A binder for the YbjN domain-containing protein from Gleimia hominis faced a mixed chemical problem. The site lay mostly on beta strands, where small nonpolar side chains sat among acidic, basic and neutral polar ones, so covering the nonpolar surface also meant accommodating groups that are costly to take out of water.

Target sequence: MRNHQLFYPLDMNRLGQLLELCQIQIVAQQETAFDVVVDDMALNVGVSSDHVWMLIKSSFPVPSPGASFGGQPDDTLEDVEKALHLLTDATNEWNARCHYPNAYLARVGKQWVIRLDCAFYAEAGLTIEQFQLAFNTARSCIKQAMEELPELIPPA

Starting design, an 88-residue minibinder: DDEEERRIIKIFKRLIRELEEIAKKYPDIFDRNPSLRKLAFQFVQAIEQRIEQLEDGGLDSDGFDVEDAEELFENVLLYIEQRIRDYA

Co-folded model of the target and the binder:
């Protein structure tokens, strides 16, 4: 019975209902997304402004491109640039092999992180079953990326 | 508005400090549970991004107020503290 209910358009209200029905713990609500926790992993689950895309995102720390990024205090500019190049190559290799998540290096303030993105087409809305499949796919693929992507980064 | 923004930033900075103190208080638990360490870092990064957005006067929503910040503070700390109790 629940599989026939269509959540359309997929706005913040209906996304919140889906998260609650699936017993996903919400820790905060933002304007276009919810911050949730599953498997000790923080995810951002949102909708695009046109309600066409459900967007599931995460990020994780990158060990050492510089002092402000948690690197060594005496890293040279050349050392930082080399580390960023290696990180970029690792994300490019991941993206070439995997559909989900898309991975890229980003700067947040003075820190570098790897961001992980999954986008799911939702223009016609979602049933609970469709939401569960997309969410569990993103959850599994993001967890895999957090475990495997660091192995693509050469040791210092 | 400026006063409310300052209060939100103060709550967020306090949350970061609380998370850092928890990590110092329970180093063995965080060492044995690297997923919990990664989660704590994810919270800190998300909060720092929100502080930066608020300080730039940019993309933060008129709909996120002090009560929302207090709820986030409480939810994050309760989650981390419960996970520490689970692992103790």

All structures and effects on binding described here came from a structure prediction model, and none was measured in a laboratory.

The starting binder met the target mainly through helices 3 and 4. Every substitution below was in the binder, and each variant was made from, and compared with, the best design so far.

## Variant 1

L39A/E52D/L72M gave a large predicted loss. Binder Leu39, on helix 3, had rested against target Val37, Asp40, Met41 and Ala42. Binder Glu52 had hydrogen-bonded to the backbone of target Gly109, and Leu72, on helix 4, had touched target Ala28. The model could not place the variant reliably. Alanine probably left the Leu39 patch underfilled, though the shorter Asp52 may also have mattered.

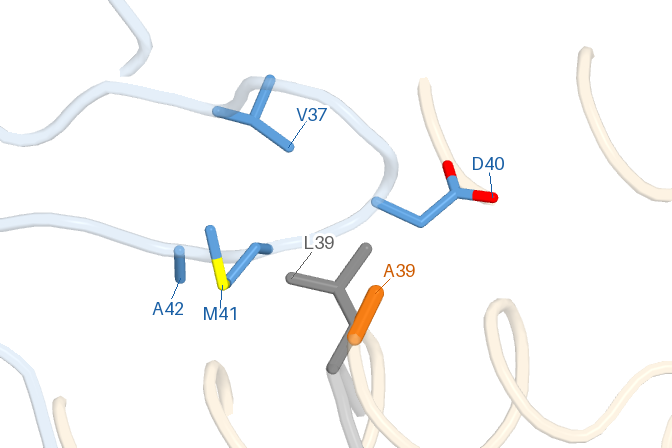
L39A is shown with the old side chain in gray, the new one in orange, and target Val37, Asp40, Met41 and Ala42 in blue. Only one of the repeated predictions is pictured each time, with dashes for its possible hydrogen bonds; only those that persist from model to model count as bonds in the text.

## Variant 2

With E48Y/Q49K/R83W, predicted affinity was far lower, and no dependable complex emerged. On helix 3, binder Glu48 had lacked a steady partner, while Gln49 had hydrogen-bonded to target Arg115. On helix 4, Arg83 had formed a salt bridge with target Asp40. Lysine plausibly repelled Arg115, and tryptophan had no charge to offer Asp40.

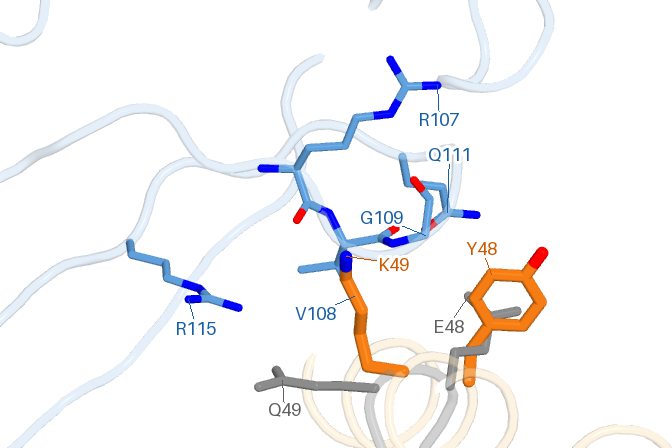
Q49K and E48Y are laid onto the earlier design's pose, near target Arg107, Val108, Gln111 and Arg115.

## Variant 3

E48D/S61N/L72W left predicted affinity about the same and was not kept. Binder Trp72 reached target Val27 as well as Ala28, but Asn61 lost the loop's contact with target Glu31, and position 48 still had no steady partner. The hydrogen bond from binder Gln49 to target Arg115 also disappeared, as did the packing of binder Arg50 against target Gln30. Gains and losses may have cancelled.

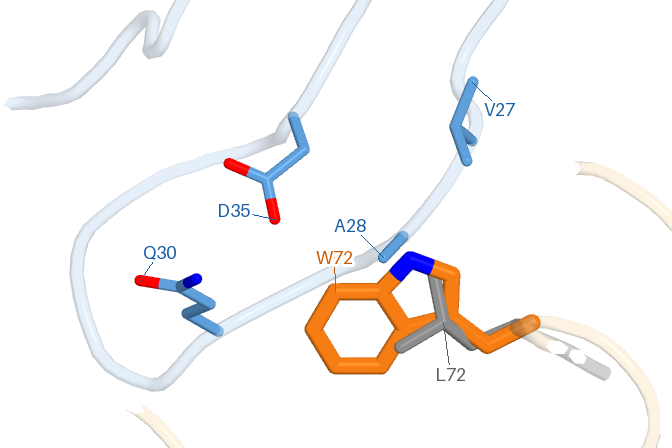
L72W is shown with target Val27, Ala28, Gln30 and Asp35.

## Variant 4

L39E/E52D/Y79F was computed to be highly unfavorable, with no reliable binding arrangement. Glutamate at binder position 39 would have brought a negative charge onto a largely nonpolar patch beside target Asp40. Binder Tyr79, on helix 4, had lain against target Gln25 and Val37 and hydrogen-bonded to Asp40. Phenylalanine kept the ring but lacked the hydroxyl for that bond. Either change, or Asp52, could have contributed.

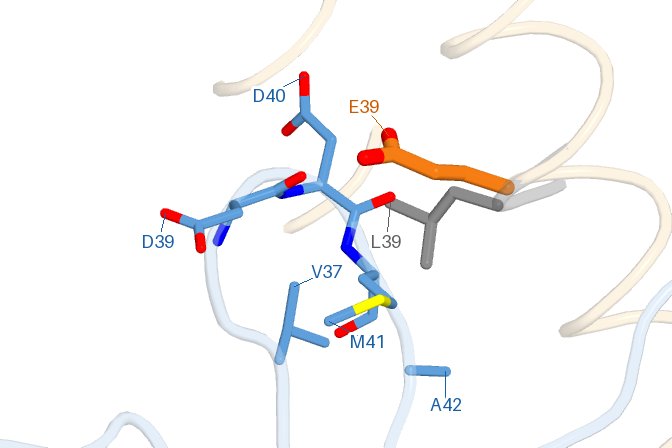
L39E is overlaid on the earlier pose, beside target Val37, Asp39, Asp40, Met41 and Ala42.

## Variant 5

R50Y/S61N/L72R was much less likely to bind, by the model, and its position on the target was uncertain. Binder Arg50, on helix 3, had leaned on target Gln30 and formed a salt bridge with Asp35, which neutral tyrosine could not reproduce. Arginine at 72 would also have set a charge by nonpolar target Ala28. S61N had appeared without net harm in variant 3, making the other two substitutions likelier causes.

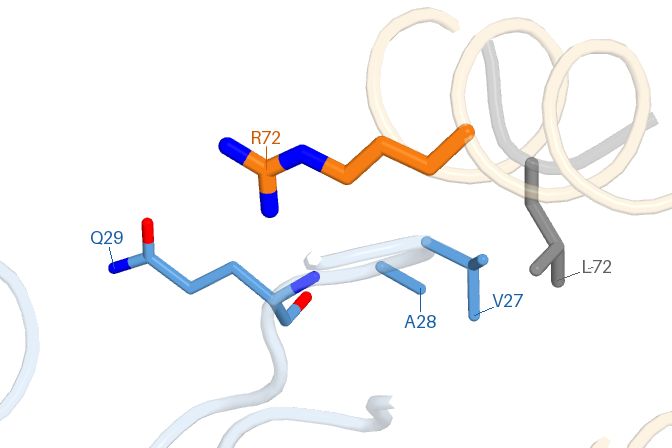
L72R is placed on the earlier pose, with target Val27, Ala28 and Gln29.

## Variant 6

Predicted affinity decreased sharply with L39Q/F41M/Y79D. Binder Phe41, on helix 3, had covered target Pro61 and Val113, and methionine replaced its ring with a flexible chain. Glutamine made position 39 polar, while Asp79 would have faced target Asp40 with a like charge. No trustworthy complex was available to separate these possible costs.

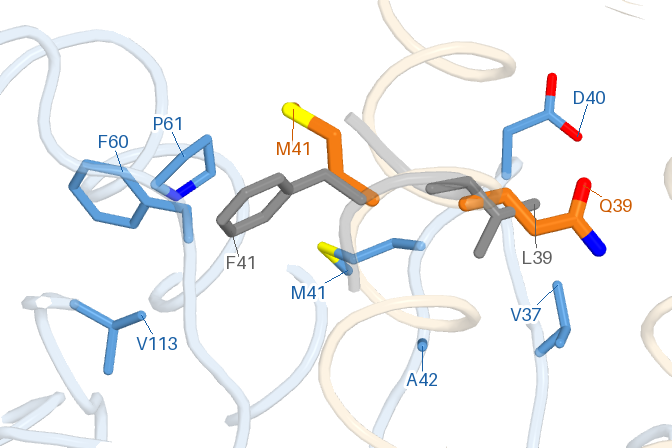
F41M and L39Q are laid onto the earlier pose, among target Val37, Asp40, Pro61 and Val113.

## Variant 7

L39A/F41E/L72A brought a large predicted loss, and the model settled on no clear placement. All three substitutions removed nonpolar bulk that had touched the target, and Glu41 would have put a charge against target Pro61 and Val113. Lost hydrophobic packing was a reasonable explanation for the set, without implicating each member.

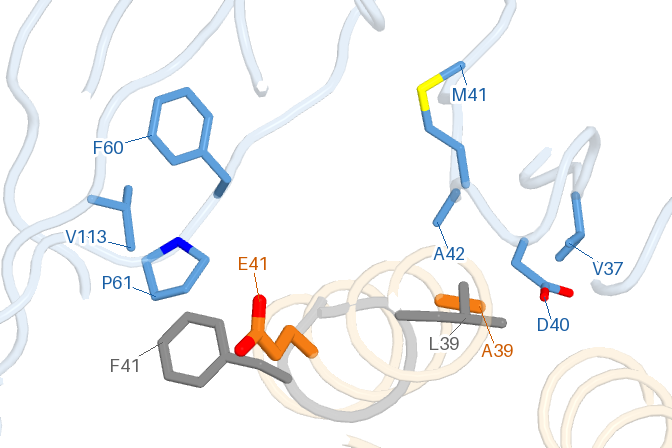
L39A and F41E are overlaid on the earlier pose, with target Val37, Ala42, Pro61 and Val113.

## Variant 8

For Q42S/S61Y/N75K, predicted affinity was far lower, and the bound geometry was unresolved. Binder Gln42, on helix 3, had hydrogen-bonded to target Ser58 and the backbone of Ala42 and Ser59. Binder Asn75, on helix 4, had bonded to the backbone of target Val27. Such bonds depend on reach and direction, so serine was probably too short and lysine a poor substitute for an amide. The effect of the bulkier Tyr61 could not be separated.

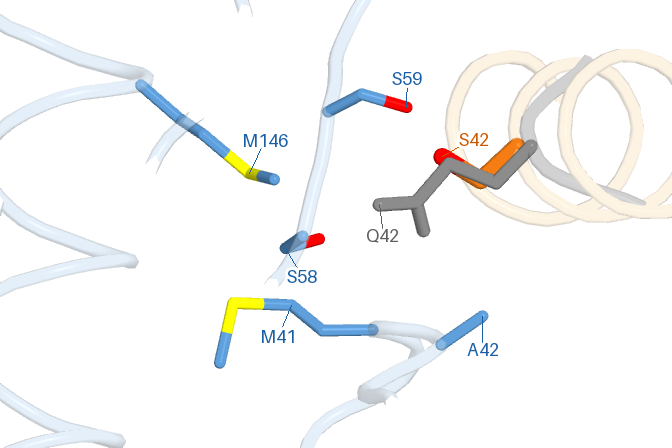
Q42S is shown with target Met41, Ala42, Ser58, Ser59 and Met146.

## Variant 9

F64G/L72R/Y87Q was computed to be strongly unfavorable and yielded no convincing complex. Binder Phe64, in a loop, had only grazed target Gln29, whereas Tyr87, on helix 4, had hydrogen-bonded to target Asp40. Glycine may have loosened the loop, and glutamine may have fallen short of Asp40. Arg72 again accompanied a loss, though it was never tested alone.

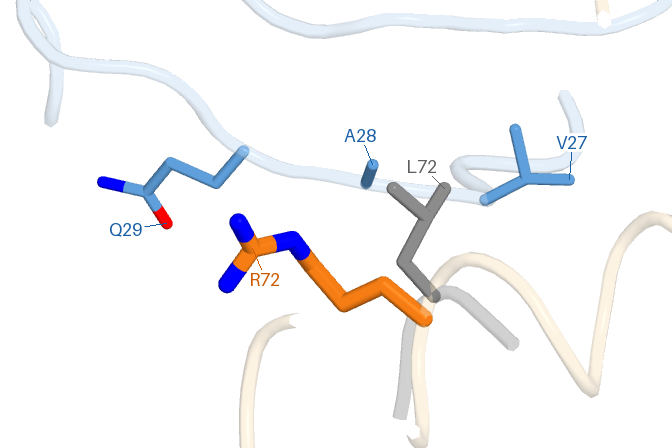
L72R is shown beside target Val27, Ala28 and Gln29.

## Variant 10

F41L/F43K/R50Q made binding much less likely, by the model, which could not position the variant with confidence. Binder Phe43, on helix 3, had contacted target Val37, a poor neighbor for a charged lysine. Leu41 offered less surface to target Pro61 and Val113, and Gln50 lacked the charge that had paired with target Asp35. The starting design remained the best design so far.

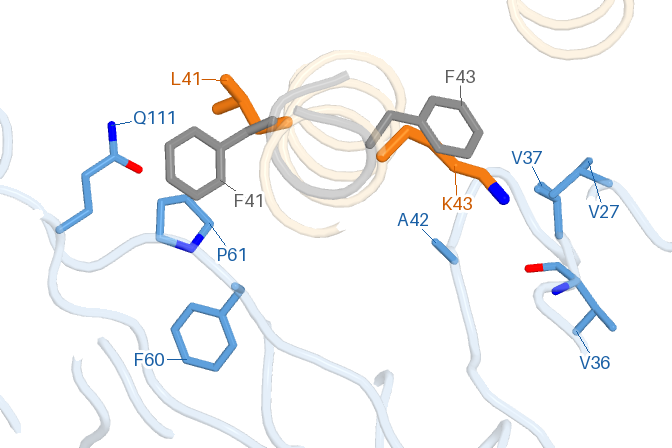
F41L and F43K are placed on the earlier pose, near target Val27, Val37, Phe60 and Pro61.

## Variant 11

With K24R/Q49E/D62V, predicted affinity increased. Where binder Gln49 had hydrogen-bonded to target Arg115, Glu49 formed a salt bridge, adding a complementary charge with little change in shape. Binder Arg24, on helix 1, had no steady target contact, like the lysine before it, and Val62 made a new but glancing loop contact with target Glu31. The salt bridge was the likeliest source of the gain, although no variant isolated it. All three substitutions were carried forward.

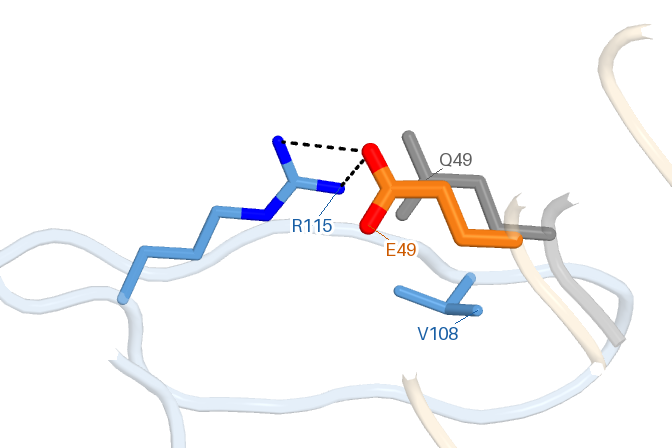
Q49E is shown with target Val108 and Arg115.

## Variant 12

Q45I/A46V/L72A produced a predicted gain. Binder Gln45, on helix 3, had hydrogen-bonded to target Gln111 and touched Val113. Ile45 gave up that bond and nestled among target Phe60, Pro61, Val108 and Val113, a nonpolar cluster suited to a branched hydrocarbon. Binder Val46 brushed target Asp35, where alanine had made no steady contact.

Binder Leu72 had reached both target Val27 and Ala28 in the best design so far, and Ala72 kept only Ala28. Better packing at 45 probably outweighed any cost there. The result also suggested that variant 7 had suffered mainly at positions 39 and 41. All three substitutions were kept.

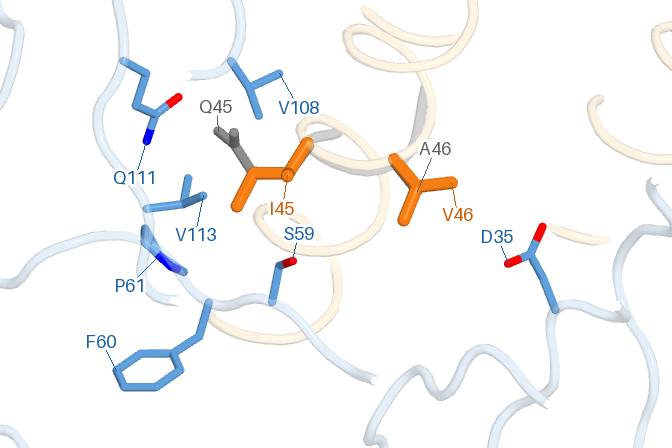
Q45I and A46V are shown with target Asp35, Phe60, Pro61, Val108, Gln111 and Val113.

## Variant 13

I29L/L39S/Q82R led to a large predicted loss, with no credible bound arrangement. Neither binder Ile29, on helix 2, nor Gln82, on helix 4, had made steady contact with the target. Suspicion therefore fell on small, polar Ser39, which was unlikely to cover target Val37, Met41 and Ala42 as leucine had. Indirect effects of the other two substitutions remained possible.

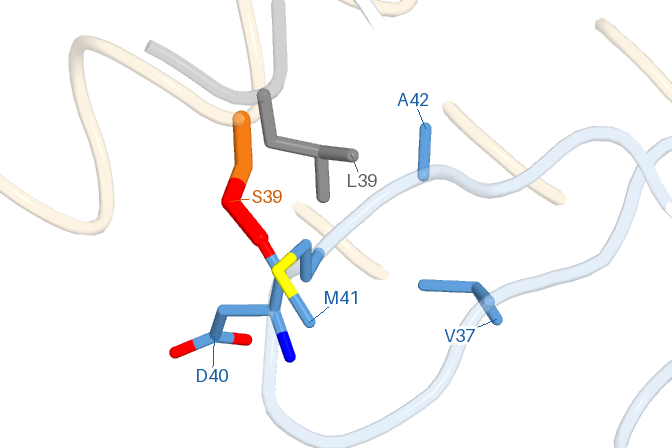
L39S is shown beside target Val37, Asp40, Met41 and Ala42.

## Variant 14

L39A/F43Y/R83L was computed to be very unfavorable, and its new contacts could not be assigned. Besides shrinking binder position 39, it added a hydroxyl to the ring that had met target Val37 and removed the charge that had paired with target Asp40. All three substitutions bore on the same stretch of the target, so their costs may have compounded.

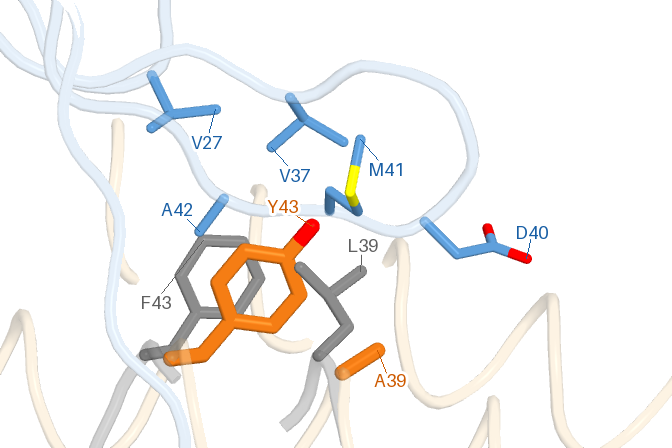
L39A and F43Y are shown with target Val27, Val37, Asp40, Met41 and Ala42.

## Variant 15

Predicted affinity decreased greatly with L39M/R50K/V62I. A complex was still modelled, in which binder Met39 touched target Val37 and Asp40 but no longer Met41 or Ala42. Binder Lys50 only skimmed target Gln30, losing arginine's hydrogen bond there and its salt bridge with Asp35, and Ile62 lost the light contact with target Glu31. New packing of binder Lys38 against target Met146, and of binder Val76 against target Val27, did not compensate. Preserving hydrophobicity and charge was apparently not enough, perhaps because leucine's branch and arginine's broad guanidinium group supplied the fit.

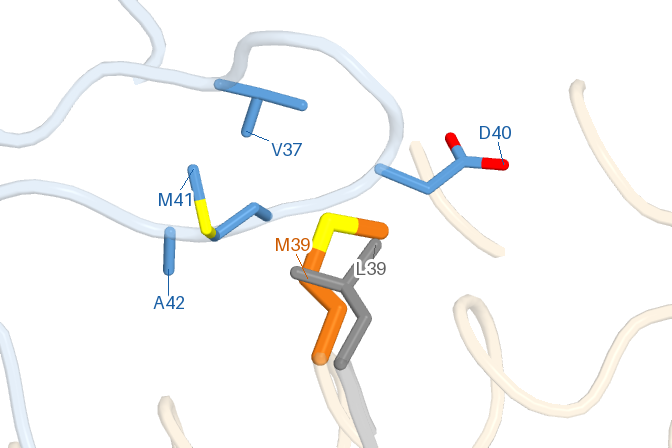
L39M is shown near target Val37, Asp40, Met41 and Ala42.

## Variant 16

L39F/F41Q/R83E was far less likely to bind, by the model. Binder Phe39 kept target Val37, Asp40 and Met41 but lost Ala42, and Glu83 made no steady contact where arginine had paired with Asp40. Binder Gln41 still touched target Pro61 and, along with binder Ala23 and Ala40, now reached target Phe69. Binder Phe73 met target Val27, while binder Phe43 left target Val37. These scattered changes suggested a shifted binder, possibly displaced by the larger ring or by repulsion from Asp40.

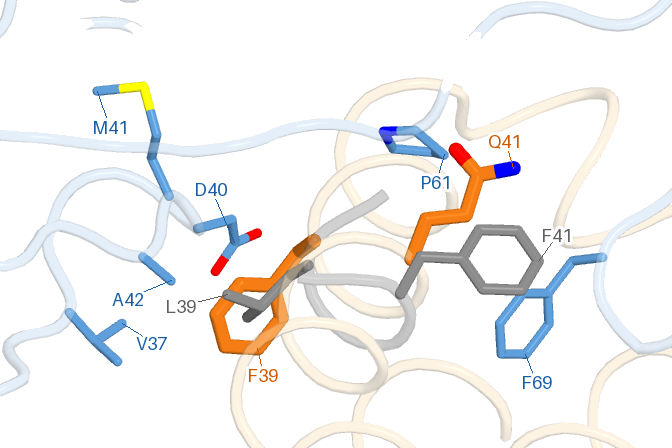
L39F and F41Q are shown with target Val37, Asp40, Met41, Ala42, Pro61 and Phe69.

## The final design

Variant 12 was the best overall, carrying K24R/Q45I/A46V/Q49E/D62V/L72A. It showed a large predicted gain over the start, and its interface was modelled with confidence.

Final sequence: DDEEERRIIKIFKRLIRELEEIARKYPDIFDRNPSLRKLAFQFVIVIEERIEQLEDGGLDSVGFDVEDAEEAFENVLLYIEQRIRDYA

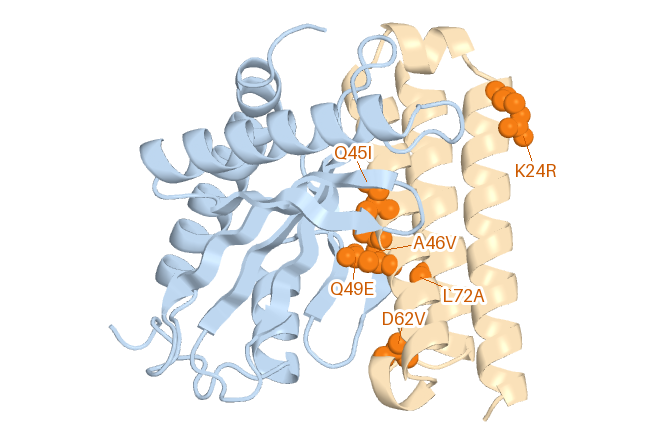
The final complex is shown with the target in pale blue, the binder in pale orange, and side chains that differ from the start as orange spheres.

## What the predictions favored

On binder helix 3, the predictions favored closely fitting nonpolar side chains: Leu39 against target Val37, Met41 and Ala42, Phe43 against Val37, Phe41 against Pro61, and Ile45 in the cluster around Val108 and Val113. Every replacement of Leu39, whether smaller, polar, charged, flexible or aromatic, came with a large predicted loss, though always alongside other substitutions.

Around this core, they favored complementary charges, with binder Glu49 facing target Arg115, Arg50 facing target Asp35, and Arg83 facing target Asp40. Binder Tyr79 and Tyr87 added hydrogen bonds to that same aspartate, while binder Gln42, Glu52 and Asn75 held the target backbone. Position 72 seemed more tolerant of size, since tryptophan appeared in a neutral variant and alanine in the best one.

With the caution that no substitution was tested alone, the predictions argued against putting charges on the nonpolar patches, facing target Asp40 or Arg115 with a like charge, shortening the side chains that reached the target backbone, and assuming that a chemically similar residue could stand in for binder Leu39 or Arg50.